# Fitting a nanobody to an Acetobacter UPF0102 protein

The target, UPF0102 protein A0U92_04130 from Acetobacter, or possibly one domain of it: MTRQPERGRTAWRNGVQAESIAEQALTTHGWQILLRRARTPLGEIDLVALKEGQLSFIEVKKRATYAHAAECLSARQRGRIMKAAEFLLAIHPEWAYDTIVFDVILVDETGIPRRIRNAFWQN

The starting nanobody: QLQLVESGGGLVQAGGSLRLSCTASGSVGAMGWFRQGPGKEREFVAYIIVENGKPYYADSVKGRFTISRDNAKNTLYLQMNSLKSEDTAVYYCAASLSYDGTGWVWGKGTRVTVSS

Co-folded model of the target and the binder:
């Protein structure tokens, strides 16, 4: 039995932001949202989420295709995001986690989200 | 509105010490120090929650830097000991009205140069 997110396409067309779609997909798949639009002195993190000991710092991207999401993040953008995450980790010692990952969630024109795990690693 | 004024930067020999100050013009929930070295991204140094005085430090400065605050003067301090050339940067004060680490106001920065 396969569930398809046709309703995600409709939400996209009705102007629902890519970040809202990504957040809903995360919560539907059991992630706890810790922060939304976390503005730090070092930049903004779109979402911070936790599931089964995995703490994810998430960038949400609106794209016509899923191609090359990790390559679309410049070294400067990755560096900024990692510095902002270091700040958030330092001031949130109450967050209980086993591992930290940096993910990208792509939301295409149909409003279907796709998570690219560990998108910050080089070729 | 809220304004932050840093002071105390300068030239110092490696192994030396410097003390930075930052005065806030109004009430804040948290204050911190950040820095940007030549050709590098701006990075976290130290942060303090005003209500309880609880400090947080970047790993690179733990044991060498101490953040503190004079609540009566609304002034944040950063005592920097055992300075290294890698500590050369513009140091920025930042403050937040909330305790969750979001919503920040910046100072103009004060330059620290550590010479060997």
């Amino acid at each position: 039995m396969t569930r398809q997110p046709e309703r995600g396409r409709t939400a996209w067309r009705n102007g629902v932001q890519a970040e809202s779609i990504a957040e809903q997909a995360l919560t539907t798949h059991g992630w706890q949202i810790l922060l939304r639009r976390a503005r730090t002195p070092l930049g903004e993190i779109d979402l911070v989420a936790l599931k089964e000991g995995q703490l994810s710092f998430i960038e949400v991207k609106k794209r016509a295709t899923y191609a090359h999401a990790a390559e679309c993040l410049s070294a400067r953008q990755r560096g900024r995001i990692m510095k902002a995450a270091e700040f958030l980790l330092a001031i949130h010692p109450e967050w209980a986690y086993d591992t930290i990952v940096f993910d990208v969630i792509l939301v295409d024109e149909t409003g279907i989200p796709r998570r690219i795990r560990n998108a910050f690693w080089q070729n | 509105q809220l304004q932050l004024v840093e002071s105390g930067g300068g030239l110092v020999q490696a192994g030396g010490s410097l003390r930075l100050s930052c005065t806030a013009s109004g009430s804040v929930g948290a204050m911190g120090w950040f820095r940007q070295g030549p050709g590098k991204e701006r990075e976290f140094v130290a942060y303090i929650i005003v209500e309880n005085g609880k400090p947080y430090y970047a790993d690179s400065v733990k044991g060498r830097f101490t953040i503190s605050r004079d609540n009566a003067k609304n002034t944040l301090y950063l005592q920097m000991n055992s300075l290294k050339s890698e500590d050369t940067a513009v140091y920025y004060c930042a403050a937040s009205l909330s305790y969750d680490g979001t919503g920040w106001v910046w100072g103009k920065g004060t330059r620290v140069t550590v010479s060997s």

The site on the target combines a loop, Arg39 to Leu42, with a helical face running from Arg76 to Ile91 and the nearby Pro93. Binder Phe34 spans loop and helix, touching target Pro41, Leu42 and Phe87, while binder Glu43 forms a salt bridge with target Lys83.

Numbering is sequential along each chain and follows no antibody scheme, and all mutations are in the binder. Each variant is built from and compared with the baseline, the best design so far. Every structure and outcome here is computed, and none is measured.

## The framework face and CDR3

What happens with lysine in place of Tyr47, glutamate in place of Asp100 and lysine in place of Gly103? Framework residue Tyr47 rests on target Phe87 and Ile91. In the CDR3 loop, Asp100 grazes target Ile91 and His92, and Gly103 grazes target Arg39.

The variant ranks far worse, with no reliable bound structure. Lysine may suit neither the hydrophobic helix face nor the positive charge of target Arg39, though the mutations cannot be judged separately.

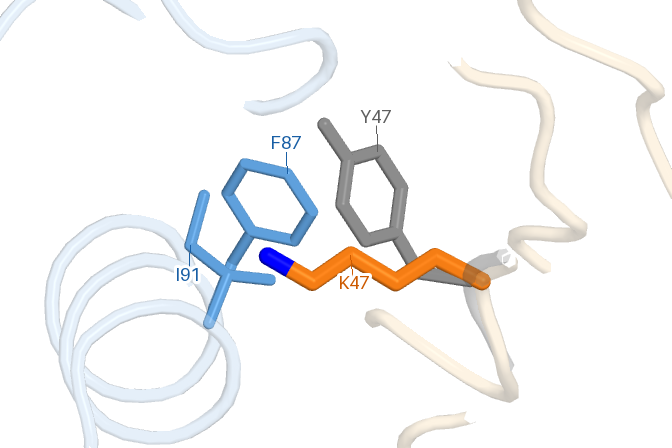
Lysine (orange) in place of Tyr47 (gray), with target Phe87 and Ile91 (blue). Only one of the repeated predictions is pictured each time, with dashes for its possible hydrogen bonds; the discussion ignores those that don't recur across predictions.

How does the binder fare with valine in place of Tyr47, tyrosine in place of Gly101 and isoleucine in place of Trp104? Tyr47 covers the helix, Gly101 brushes target Arg39, Thr40, Phe87 and Ile91, and Trp104 lies against target Thr40, Pro41 and Phe87.

Predicted affinity decreases sharply, and the new contacts are uncertain. Small branched side chains plausibly leave gaps where broad rings sit in the baseline.

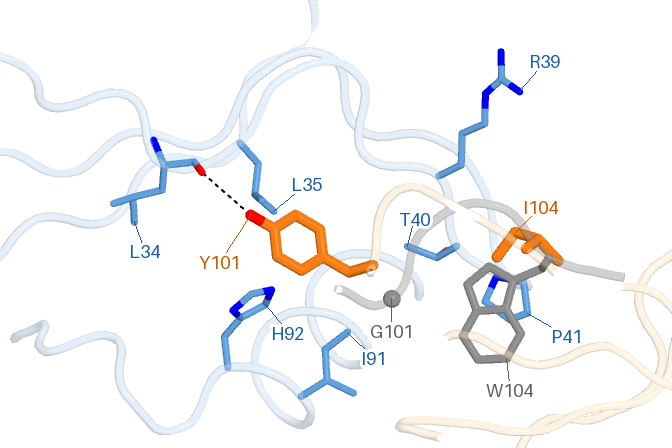
Isoleucine in place of Trp104 and tyrosine in place of Gly101, with target residues including Arg39, Thr40, Pro41 and Ile91.

What does tyrosine in place of Trp104 do alone? The tryptophan reaches target Thr40, Pro41 and Phe87.

This variant ranks better and becomes the baseline. Tyr104 keeps target Thr40 and Pro41 but gives up Phe87. Binder Tyr47 also loses target Ile91, and binder Tyr56 loses target Ala90. Lost contacts do not explain a gain, although the smaller ring may fit the loop more comfortably.

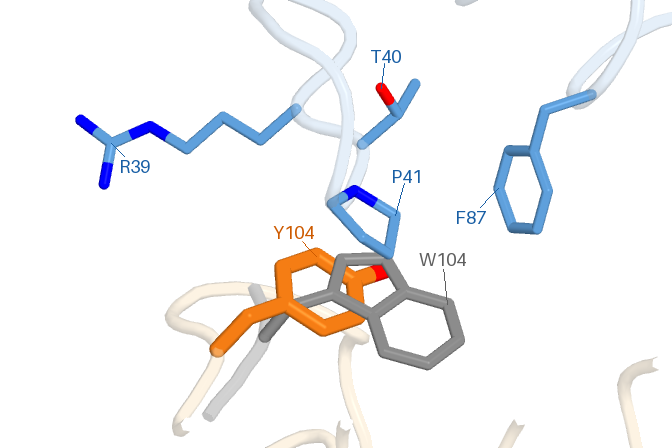
Tyrosine in place of Trp104, with target Arg39, Thr40, Pro41 and Phe87.

What follows from aspartate in place of Asn52, glutamate in place of Tyr99 and phenylalanine in place of Tyr104? Of the three, only Tyr104 has steady partners, target Thr40 and Pro41.

The modelled interaction gets weaker. Yet Phe104 keeps both partners, binder Tyr47 regains target Ile91, binder Thr102 meets target Ala38, and binder Gly103 forms a backbone-to-backbone hydrogen bond with target Arg39. More contacts need not mean a better design. The missing hydroxyl or the added charges could be responsible.

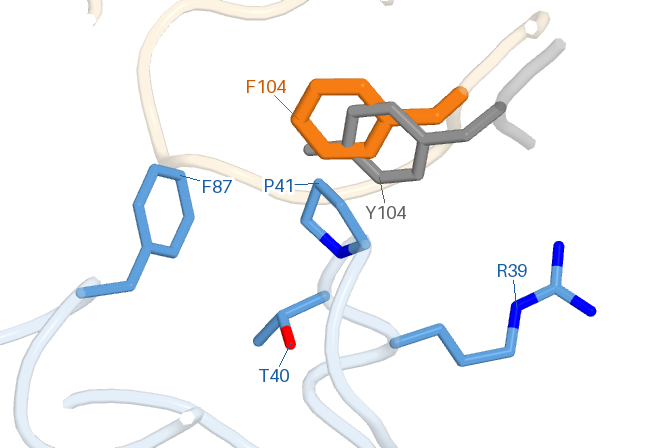
Phenylalanine in place of Tyr104, with target Arg39, Thr40, Pro41 and Phe87.

What about isoleucine in place of Tyr47, tryptophan in place of Tyr56 and methionine in place of Tyr104? On the target, these tyrosines touch Phe87, Ile91 and the Thr40–Pro41 pair, respectively.

The combination is predicted to weaken binding greatly, leaving no trustworthy placement. All three replacements are hydrophobic, which suggests that shape or the tyrosine hydroxyls also matter.

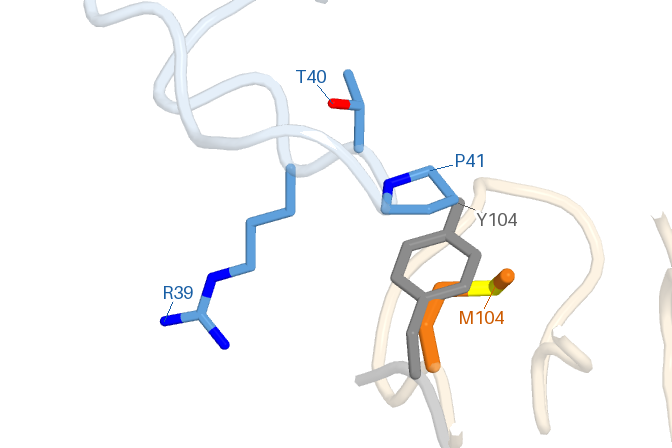
Methionine in place of Tyr104, with target Arg39, Thr40 and Pro41.

What is the effect of glutamate in place of Met31, arginine in place of Leu97 and threonine in place of Ser98? None of the original residues touches the target consistently.

The variant ranks far worse and cannot be placed with confidence. Contacts offer no explanation, but exchanging hydrophobic residues for charged ones may disturb the nanobody's own packing.

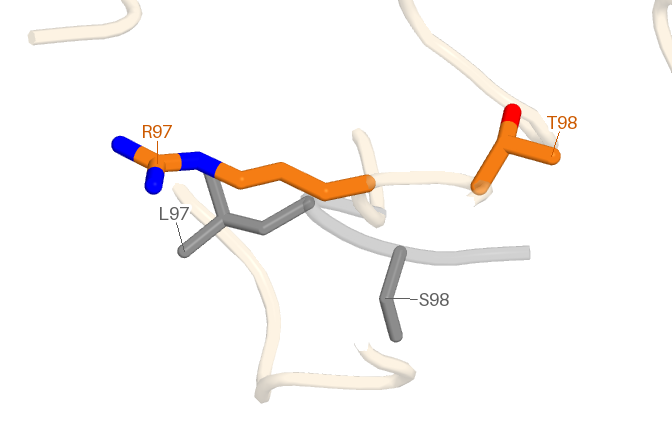
Threonine in place of Ser98 and arginine in place of Leu97, with no target residue close enough to draw.

How does the design respond to phenylalanine in place of both Tyr47 and Tyr56, with serine in place of Tyr104? The first two meet target Phe87 and Ile91, respectively, and the third meets target Thr40 and Pro41.

The modelled interaction gets much weaker, and no dependable complex emerges. Serine probably covers too little of the target loop, though the hydroxyls removed at binder positions 47 and 56 may also count.

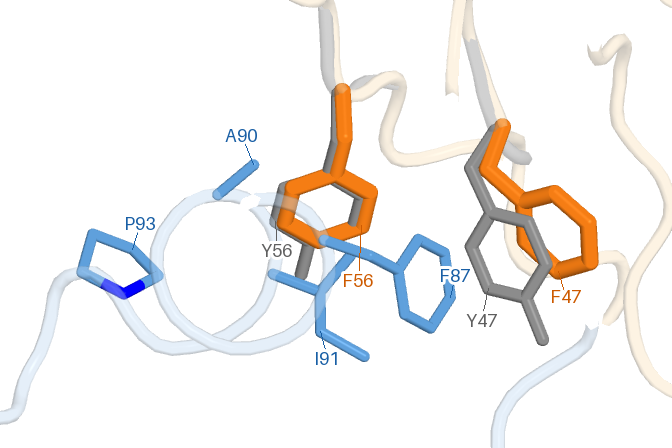
Phenylalanine in place of Tyr47 and Tyr56, with target Phe87, Ala90, Ile91 and Pro93.

What comes of glutamate in place of Tyr99, glutamine in place of Gly101 and proline in place of Thr102? Gly101 just reaches target Arg39, and the others have no lasting contact.

Predicted affinity increases, and all three mutations join the baseline. Pro102 sits against target Arg39, while Glu99 and Gln101 have no steady partner. Proline may stiffen CDR3 in a useful shape, but its contribution is not isolated.

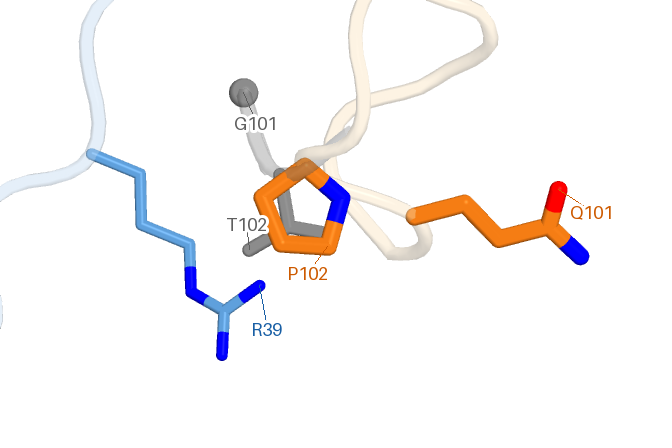
Proline in place of Thr102 and glutamine in place of Gly101, with target Arg39.

## The CDR2 region and the aromatic contacts

What does isoleucine in place of Tyr56 do alone? This tyrosine, just beyond CDR2, leans on target Ile91.

The mutation is predicted to diminish binding severely, with no clear bound arrangement. Here the loss traces to one position. The end of the target helix seems to favor tyrosine's reach and flat ring over a branched chain.

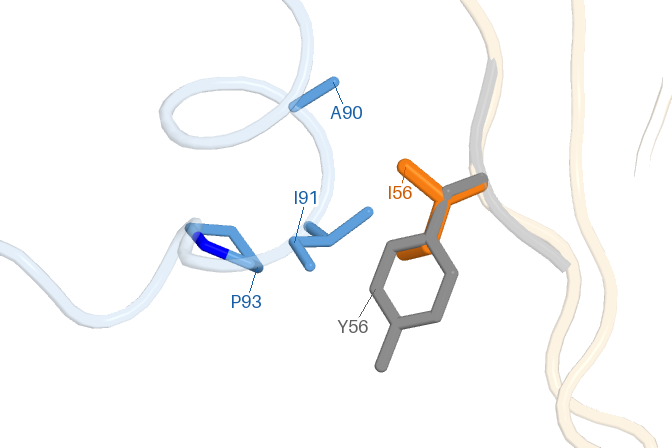
Isoleucine in place of Tyr56, with target Ala90, Ile91 and Pro93.

Where do tyrosine in place of Ile49, serine in place of Glu51 and asparagine in place of Gly103 lead? None of the old residues holds a target contact.

Together they are predicted to boost binding, and this variant becomes the baseline. Tyr49 lightly touches target Ile91, and Asn103 skims target Arg39. They may extend the rim of the interface, but such faint contacts explain little.

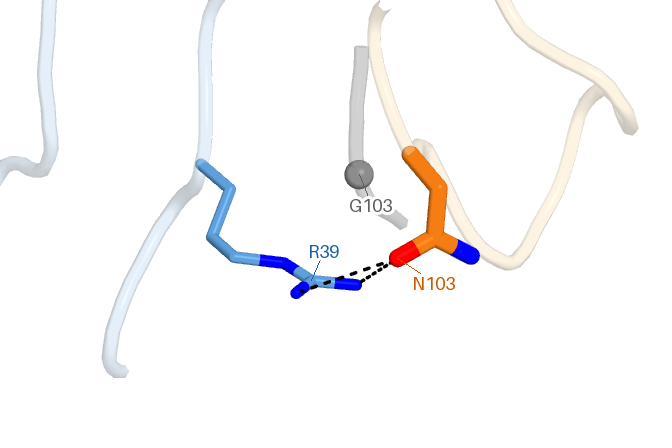
Asparagine in place of Gly103, with target Arg39.

What happens with phenylalanine in place of Tyr47, glutamate in place of Pro102 and isoleucine in place of Tyr104? Tyr47 meets target Phe87, Pro102 now only grazes target Arg39, and Tyr104 covers target Thr40 and Pro41.

This variant ranks far worse, and its contacts cannot be read reliably. Glutamate could in principle pair with target Arg39, but losing the proline, a ring and the tyrosine hydroxyls may outweigh any attraction.

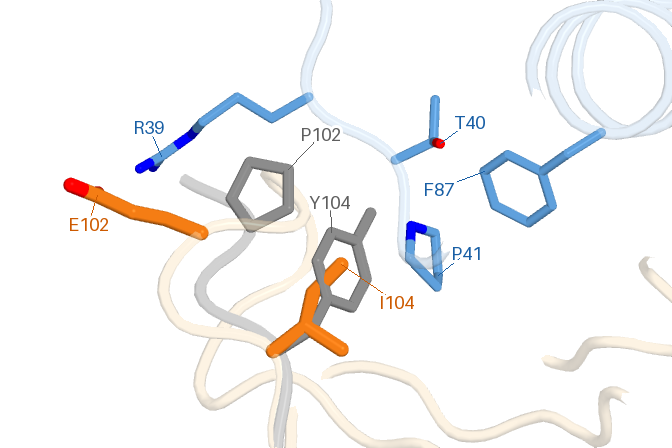
Isoleucine in place of Tyr104 and glutamate in place of Pro102, with target Arg39, Thr40, Pro41 and Phe87.

How about histidine in place of Tyr49, phenylalanine in place of Tyr56 and arginine in place of Tyr104? Tyr49 brushes target Ile91, Tyr56 now rests on target Ile91 and Pro93, and Tyr104 lies on the target loop.

Predicted affinity decreases steeply, with no convincing placement. Repulsion between binder Arg104 and target Arg39 is one possible cause, alongside the altered rings at the helix end.

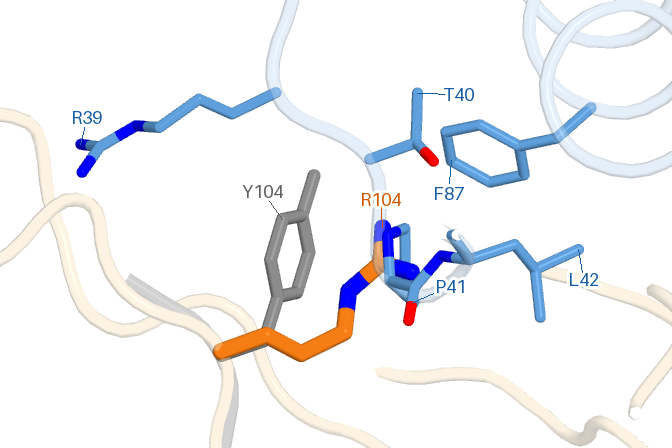
Arginine in place of Tyr104, with target Arg39, Thr40, Pro41, Leu42 and Phe87.

## Across the CDR loops

What does threonine in place of Ser98 do by itself? The serine has no steady target partner.

The ranking is about the same, so the baseline stays. Thr98 makes no lasting contact either. This suggests that the earlier loss involving Thr98 owes more to binder Glu31 or Arg97, although the baseline has since changed.

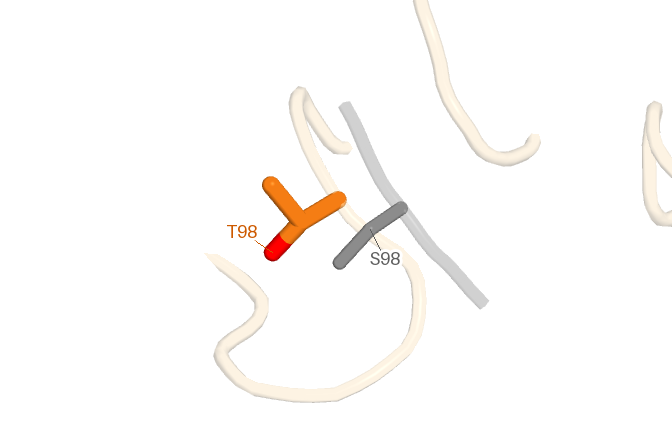
Threonine in place of Ser98, with no target residue in drawing range.

What results from leucine in place of Tyr49, tryptophan in place of Tyr56 and glutamine in place of Tyr104? Tyr49 skims target Ile91, Tyr56 contacts target Ile91 and Pro93, and Tyr104 contacts target Thr40 and Pro41.

The modelled interaction gets far weaker, and the binder's position is uncertain. Flexible, polar glutamine may be a poor substitute for a ring against target Pro41, and tryptophan may crowd the helix end.

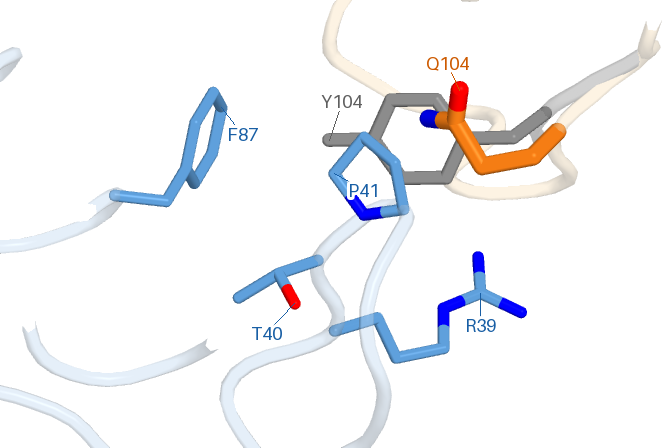
Glutamine in place of Tyr104, with target Arg39, Thr40, Pro41 and Phe87.

How does a variant rank with alanine in place of Gly29, serine in place of Ala30 and threonine in place of Pro55? These CDR1 and CDR2 residues lack consistent target contacts.

It ranks about level with the baseline and is not kept. The replacements also find no steady partner, so modest changes here seem tolerated.

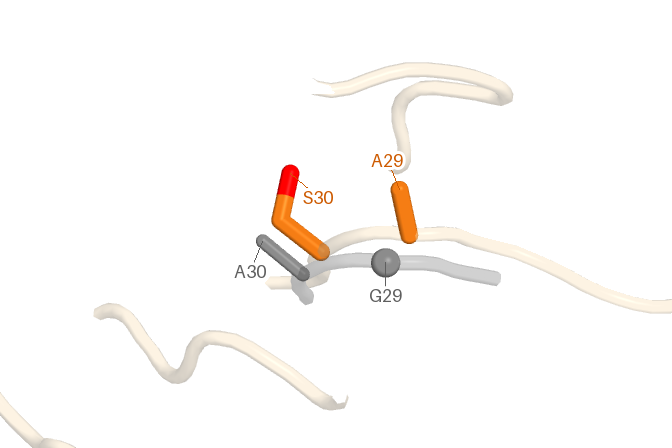
Alanine in place of Gly29 and serine in place of Ala30, with no target residue near enough to show.

What do aspartate in place of Asn52, threonine in place of Pro55 and glutamate in place of Leu97 bring? None of the three engages the target steadily.

Predicted affinity is essentially unchanged, and the baseline stands. The new residues make no lasting contacts. Binder position 97 can evidently carry a charge, which points tentatively to Glu31 in the earlier loss, though arginine may behave differently from glutamate.

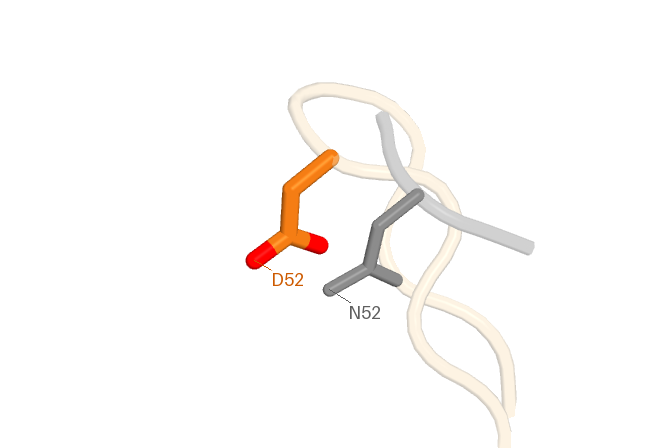
Aspartate in place of Asn52, with no target residue close enough to draw.

What if aspartate in place of Asn52 and threonine in place of Pro55 come with threonine in place of Ser98? Again, the old residues have no regular target partners.

The modelled interaction stays about as strong, and the mutations are not carried forward. None gains a steady contact, which probably explains their neutrality.

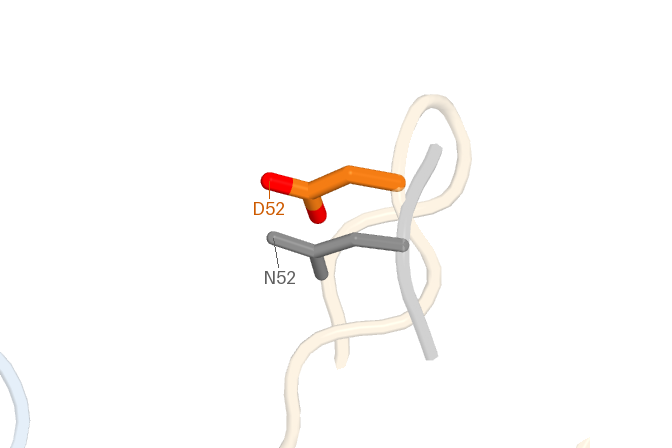
Aspartate in place of Asn52, with the target too distant to appear.

## The whole interface

The best design carries Tyr49, Ser51, Glu99, Gln101, Pro102, Asn103 and Tyr104. It ranks far better than the start, and its interface is predicted with moderate confidence.

Its sequence: QLQLVESGGGLVQAGGSLRLSCTASGSVGAMGWFRQGPGKEREFVAYIYVSNGKPYYADSVKGRFTISRDNAKNTLYLQMNSLKSEDTAVYYCAASLSEDQPNYVWGKGTRVTVSS

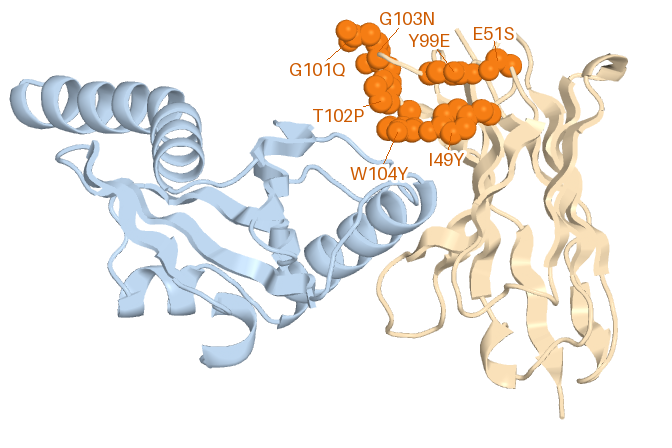
The final complex, with the target pale blue, the binder pale orange and side chains that differ from the start as orange spheres.

The predictions favor a broad aromatic surface spanning the target's loop and helix. Binder Phe34 bridges target Pro41, Leu42 and Phe87. On the loop, binder Tyr104 covers Thr40 and Pro41, binder Trp106 meets Pro41, and binder Arg42 meets Leu42. Along the helix, binder Phe44 covers Phe87 and Ala90, binder Tyr47 meets Phe87, and binder Tyr56 reaches Ile91 and Pro93. Binder Glu43 keeps its salt bridge with target Lys83, despite the like charge of nearby target Glu86.

Of these binder positions, only 47, 56 and 104 are varied, and the predictions favor tyrosine at each. Single mutations support that choice at 56 and 104, while the evidence at 47 comes only from combinations. At the rim, binder Pro102, Tyr49 and Asn103 belong to favored combinations, and positions 29, 30, 52, 55 and 98 tolerate the changes tried. The predictions argue against replacing the three contact tyrosines with nonaromatic side chains or changing several of them at once and, less firmly, against a charge in place of Met31.